Engineer: The target is a carrier domain-containing protein from Kibdelosporangium phytohabitans, possibly just one domain of it.

Target sequence: MTETLDKRVVTETVAATARMICAEQPDVPEPNSVADLDSFSMVQIILELENIYHVRLLESLEEFDGAEFSELADIIVESAARNQNMG

Starting 82-residue minibinder: SRLEEALEEATAALRERIEYYEEHATSEEDEELIEEAYRYLDQLEEILEKIESASSGERKPYIEEFAEVLRELFKIMAKLMQ

The predicted pose of the binder on its target:
Amino acid sequence: MTETLDKRVVTETVAATARMICAEQPDVPEPNSVADLDSFSMVQIILELENIYHVRLLESLEEFDGAEFSELADIIVESAARNQNMG
Amino acid sequence: SRLEEALEEATAALRERIEYYEEHATSEEDEELIEEAYRYLDQLEEILEKIESASSGERKPYIEEFAEVLRELFKIMAKLMQ
């Protein structure tokens, strides 16, 4: 039942999720990249994306040093593909 | 690391938000939610100490435990924000 993920669609979802979570907070500007996020917003966004895609992402921050939403999307696509291959 | 800093800062931000709701609570339902929020927050702080002190090969289960507790705390915070 695992869907094949399109990086373009995942990138759009990452960006939309980031905007939604930042919009809920006073004085937090609309983000254009992962680099624009404070740590609180980043963790919230990561956990919401885990819900949407049924992947584990939070520990990926240990090795993630990118700045773009598309780079985070790469991790999601790779993680989902890995889950599909495992089973 | 980026992960440890993010988790530490998120936990501190949650404590400040819970303290705000505690200061402004007006109902018994909110007071019960706040007590539950503090219990989860205490768990987060304990898990964070384990993450910070664990060897790199031992952190993954603590990170998973942190994420599980944090999800429950976010549910409580969403109820308080309504």
């Amino acid at each position: 039942m695992t869907e094949t993920l399109d990086k373009r669609v995942v990138t759009e979802t990452v960006a939309a999720t980031a905007r939604m979570i930042c919009a809920e907070q006073p004085d937090v500007p609309e983000p254009n990249s992962v680099a624009d996020l404070d740590s609180f917003s980043m963790v919230q966004i990561i956990l919401e994306l885990e819900n949407i895609y049924h992947v584990r992402l939070l520990e990926s921050l240990e090795e993630f040093d990118g700045a773009e939403f598309s780079e985070l999307a790469d991790i999601i696509v790779e993680s989902a593909a890995r889950n599909q291959n495992m089973g | 690391s980026r992960l440890e800093e993010a988790l530490e800062e998120a936990t501190a931000a949650l404590r400040e938000r819970i303290e705000y709701y505690e200061e402004h609570a007006t109902s018994e339902e909110d007071e019960e939610l706040i007590e539950e929020a503090y219990r989860y927050l205490d768990q987060l702080e304990e898990i964070l100490e384990k993450i910070e002190s664990a060897s790199s090969g031992e952190r993954k289960p603590y990170i998973e435990e942190f994420a599980e507790v944090l999800r429950e705390l976010f549910k409580i915070m969403a109820k308080l924000m309504q």

What is the site like?

Analyst: Mostly helical, with the target's hydrophobic Phe40, Val43, Leu47 and Leu58 alongside charged Glu50, Arg56 and Glu59. Binder helices 1 and 3 face it. All structures and binding changes here are computed predictions, not laboratory measurements. Each design mutates the best binder so far, called the template.

Engineer: Tell me whether L14Y with R71E leaves binding better or worse.

Analyst: Worse, by prediction. In the template, Leu14 on helix 1 touches target Phe40, while Arg71 on helix 3 pairs with target Glu50 and hydrogen-bonds to Asn51. Glutamate could repel Glu50, but this design cannot be placed reliably, and neither mutation is isolated.

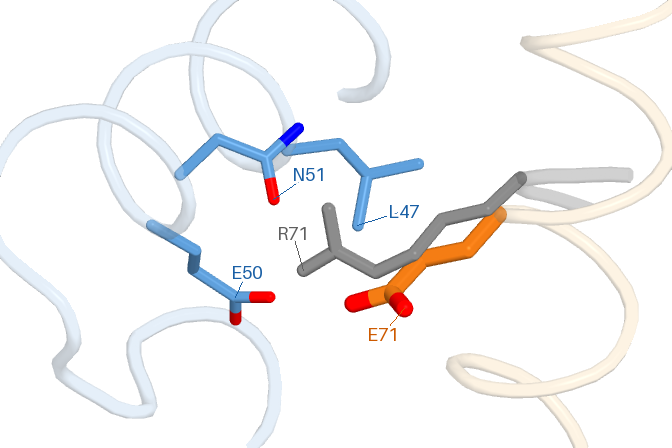
R71E near target Leu47, Glu50 and Asn51, with the old side chain gray, the new one orange and target residues blue. Here and below, any dashes link polar atoms that lie close in one sampled model; some don't hold up in repeat predictions, and the text doesn't count them.

Engineer: What does I63A do to binding?

Analyst: Nothing notable; predicted binding holds steady. Shortening this helix 3 residue loses target Leu58 but keeps Glu59. Binder Ala67 picks up Leu58, perhaps compensating. The template stays.

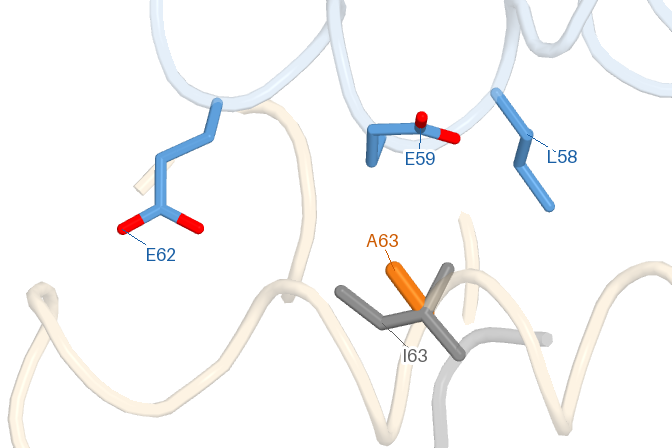
I63A beside target Leu58, Glu59 and Glu62.

Engineer: Should I worry that L14F might wreck binding?

Analyst: No, it is predicted to enhance it. Like leucine, phenylalanine meets target Phe40, and may fit better against another aromatic ring. The pose also shifts: binder Ala67 reaches target Leu58 and Glu59, while binder Arg17 loses its hydrogen bond to target Gln25. L14F joins the template.

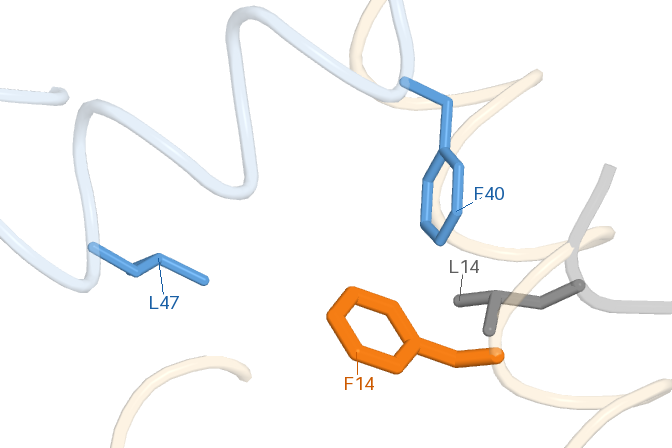
L14F beside target Phe40 and Leu47.

Engineer: Does E68T with L70Q make a better or a worse binder?

Analyst: A far worse one, as modelled, with no dependable pose. On the template's helix 3, Glu68 forms a salt bridge with target Arg56, and Leu70 rests against target Leu47. Removing the charge or making a hydrophobic contact polar could each be costly.

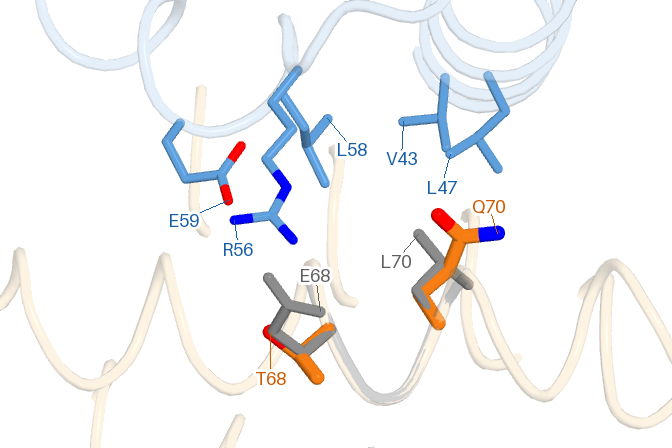
L70Q and E68T laid onto the earlier design's pose, with target Val43, Leu47, Arg56, Leu58 and Glu59.

Engineer: Relative to the template, is the A6L design tighter or looser?

Analyst: Tighter, by prediction. Ala6 on binder helix 1 touches only target Ser39, whereas leucine also reaches Met42 and Val43. The longer side chain probably covers hydrophobic surface that alanine leaves open. A6L is carried forward.

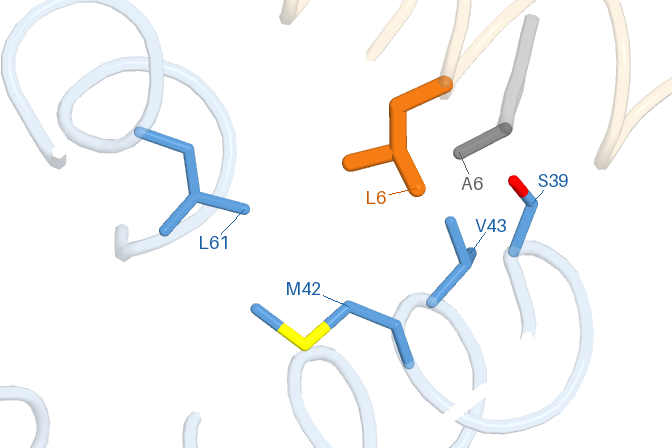
A6L beside target Ser39, Met42, Val43 and Leu61.

Engineer: What's the likely effect of A13E?

Analyst: A predicted loss in binding. This helix 1 position lies against target Phe40 before and after, and a carboxylate probably suits that ring less than a methyl group does. Binder Phe14 also loses its contact with target Val43.

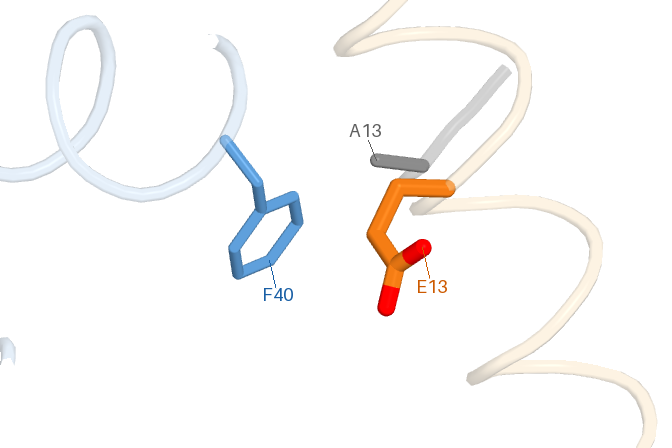
A13E beside target Phe40.

Engineer: Tell me whether F14W with E64Y binds better or worse than the template.

Analyst: Worse, as computed. Binder Trp14 keeps target Phe40 but loses Val43. On helix 3, Glu64 only grazes target Glu59, whereas tyrosine hydrogen-bonds to it and lies against both it and Arg56. Tryptophan may be too bulky at 14, though the two effects cannot be separated.

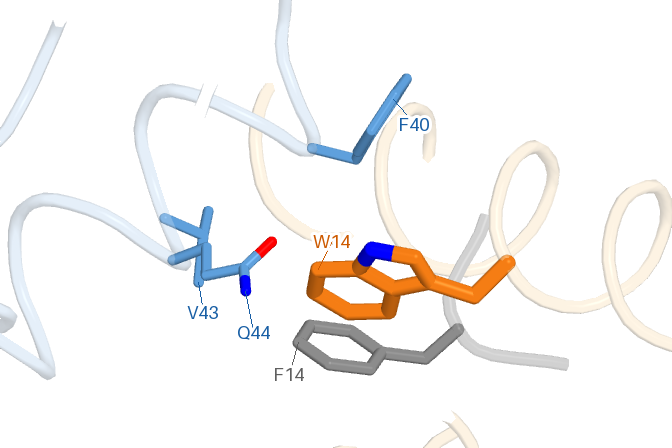
F14W beside target Phe40, Val43 and Gln44.

Engineer: What do L3Y and A67E together do to binding?

Analyst: They are predicted to weaken it. Tyr3 on binder helix 1 keeps target Leu61 and Glu62 and adds a hydrogen bond to Leu58's backbone. Binder Glu67 trades target Leu58 and Glu59 for Leu47 and a salt bridge with Arg56, but sits near Glu50. That repulsion may contribute.

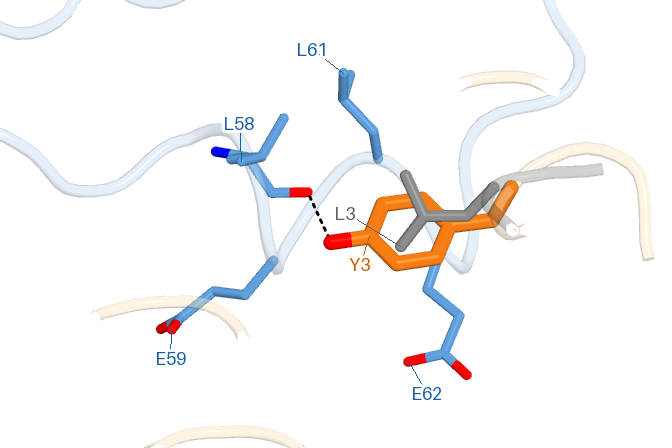
L3Y beside target Leu58, Glu59, Leu61 and Glu62.

Engineer: I'm worried L6R with F66P might wreck binding. Should I be?

Analyst: Yes, binding is predicted to worsen greatly. Binder Arg6 keeps target Ser39 but gives up Met42 and Val43. Binder Phe66 only brushes target Leu58, and proline makes no stable contact. Lost hydrophobic packing and proline's tendency to break helices are both plausible causes.

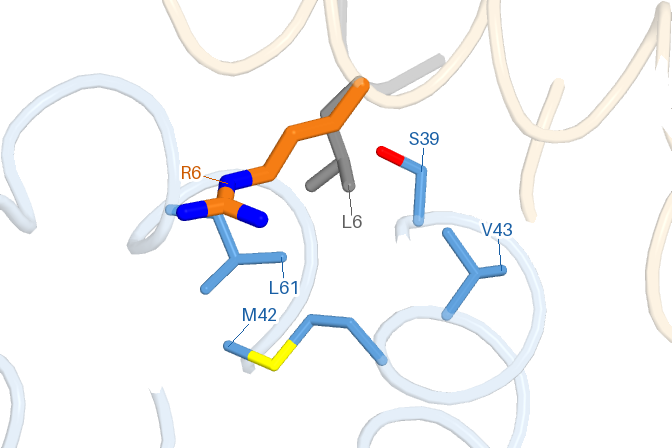
L6R beside target Ser39, Met42, Val43 and Leu61.

Engineer: Does R2Y make this a better or a worse binder?

Analyst: Neither; predicted binding stays comparable. At the start of helix 1, arginine's salt bridge with target Asp65 gives way to tyrosine packing against target Phe64, Asp65 and Gly66, apparently an even trade. The template keeps Arg2.

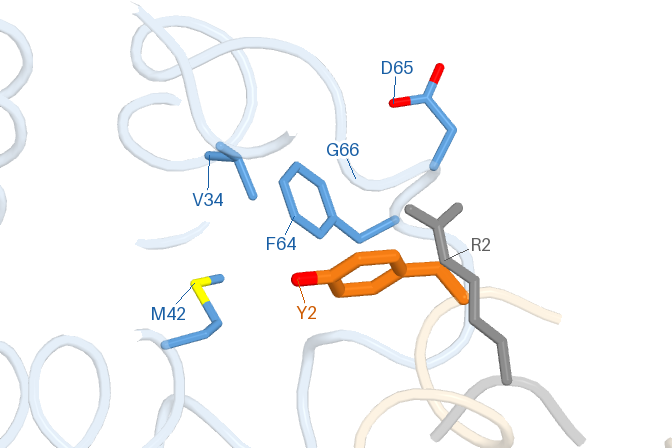
R2Y near target Phe64, Asp65 and Gly66.

Engineer: Is the design with E9R and L70V tighter or looser than the template?

Analyst: Far looser, as modelled. Glu9 on binder helix 1 hydrogen-bonds to target Ser39, which arginine scarcely touches. Binder Val70 still meets target Leu47, with a shorter side chain. The lost bond, thinner packing or both may matter.

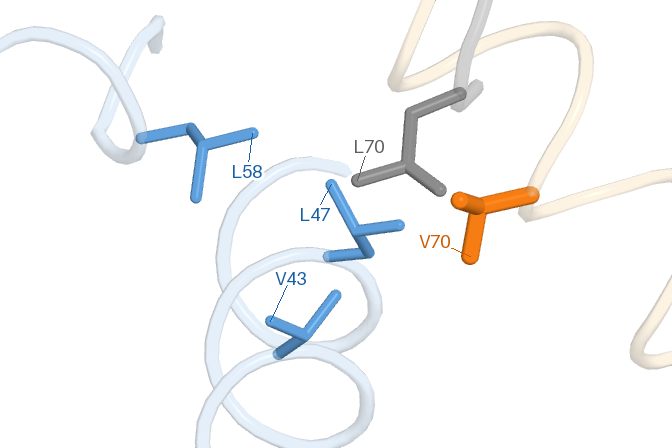
L70V beside target Val43, Leu47 and Leu58.

Engineer: What's the likely effect of F14K?

Analyst: A large predicted loss. The template's Phe14 nestles against target Phe40 and Val43, and with lysine no trustworthy pose emerges. This hydrophobic patch probably accommodates a charge poorly.

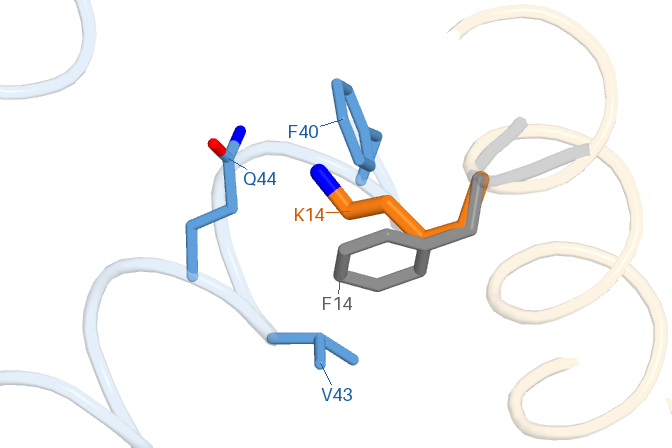
F14K laid onto the earlier design's pose, with target Phe40, Val43 and Gln44.

Engineer: Tell me whether A13Q leaves binding better or worse.

Analyst: Worse, by prediction. Glutamine keeps alanine's contact with target Phe40 and adds a hydrogen bond to its backbone, yet binder Phe14 loses target Val43, and binder Ala67 loses target Leu58 and Glu59. Together with A13E, this suggests that a longer polar side chain here unsettles packing elsewhere.

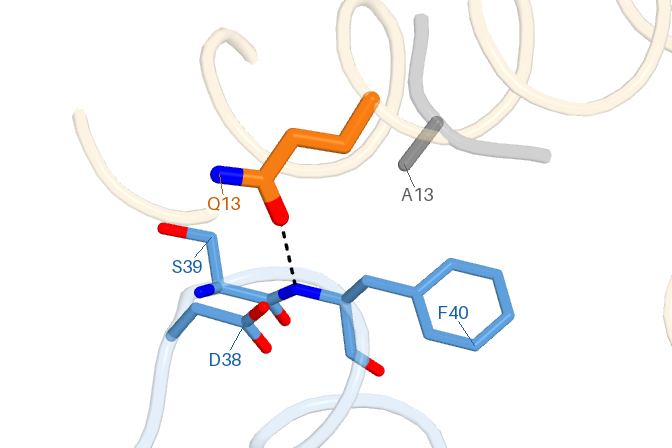
A13Q beside target Asp38, Ser39 and Phe40.

Engineer: What does R71W do to binding?

Analyst: It sharply weakens predicted binding. The template's Arg71 forms salt bridges with target Glu50 and Glu59, despite nearby Arg56. Tryptophan instead leans on target Leu47 and Asn51, which apparently cannot replace the charge pairing.

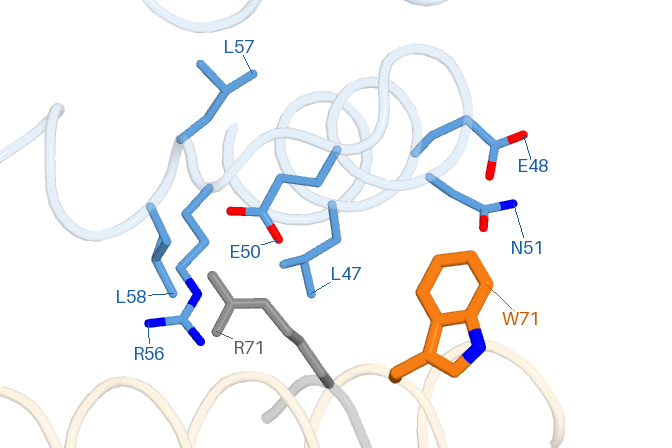
R71W near target Leu47, Glu50, Asn51 and Arg56.

Engineer: Should I worry about A67T?

Analyst: Yes, binding is expected to worsen. Binder Ala67 sits against target Leu58 and Glu59, whereas threonine only skims Leu47, Glu50 and Leu58. Binder Glu68 also loses its salt bridge with target Arg56. A small residue may let helix 3 seat more closely.

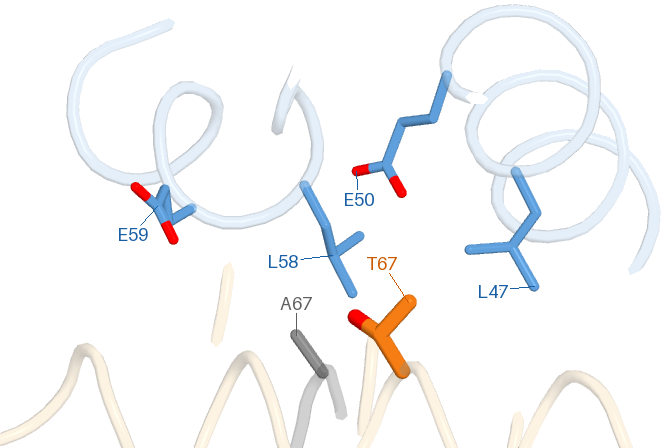
A67T beside target Leu47, Glu50, Leu58 and Glu59.

Engineer: Does E64W with F74I make a better or a worse binder?

Analyst: A better one, as computed. Where glutamate hardly reaches target Glu59, binder Trp64 hydrogen-bonds to it and lies against both it and Arg56. Further along helix 3, Ile74 keeps target Gln44 but loses Leu47. Tyrosine makes similar contacts at 64 in an earlier design predicted to be weaker, so these contacts alone don't settle the credit. Both mutations enter the template.

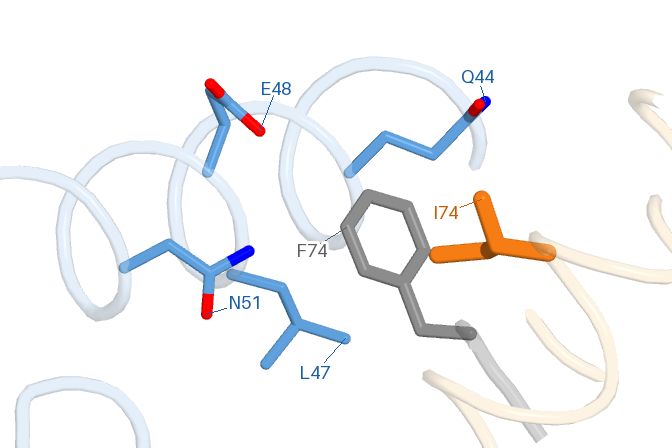
F74I beside target Gln44, Leu47, Glu48 and Asn51.

Engineer: Relative to this template, is the R2Y design tighter or looser?

Analyst: Neither; predicted affinity is about equal. Binder Arg2 now only brushes target Phe64 and Asp65, while tyrosine settles against target Leu61 and Phe64. The contacts don't explain why this brings no gain. The template stays.

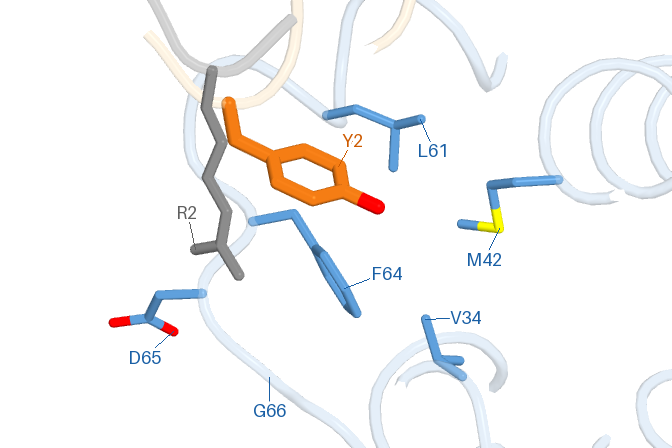
R2Y near target Leu61, Phe64, Asp65 and Gly66.

Engineer: Which design is best overall?

Analyst: The one carrying A6L, L14F, E64W and F74I. It is predicted to bind far better than the start, with a confidently modelled interface.

Final sequence: SRLEELLEEATAAFRERIEYYEEHATSEEDEELIEEAYRYLDQLEEILEKIESASSGERKPYIWEFAEVLRELIKIMAKLMQ

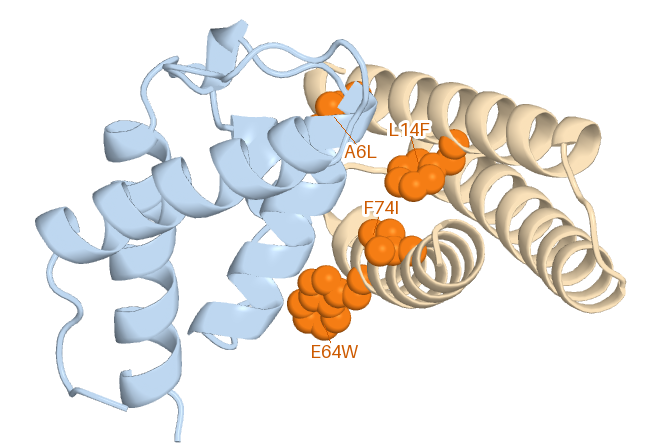
The whole final complex, with the target pale blue, the binder pale orange and side chains that differ from the start as orange spheres.

Engineer: What does this target want from a binder?

Analyst: On binder helix 1, the predictions favor hydrophobic packing: leucine at 6 against target Met42 and Val43, phenylalanine at 14 against target Phe40 and Val43, and a small alanine at 13. On helix 3, they favor alanine at 67 and arginine at 71, paired with target Glu50.

Support for binder Leu3, Glu9, Glu68, Leu70 and the combination of Trp64 and Ile74 comes only from paired mutations, so it is less certain. Binder position 2 tolerates tyrosine, and 63 tolerates alanine in the starting design.

The predictions disfavor lysine at binder position 14, larger polar residues at 13 or 67, tryptophan at 71, and possibly proline within helix 3. An added hydrogen bond seems a poor bargain when it costs hydrophobic packing elsewhere.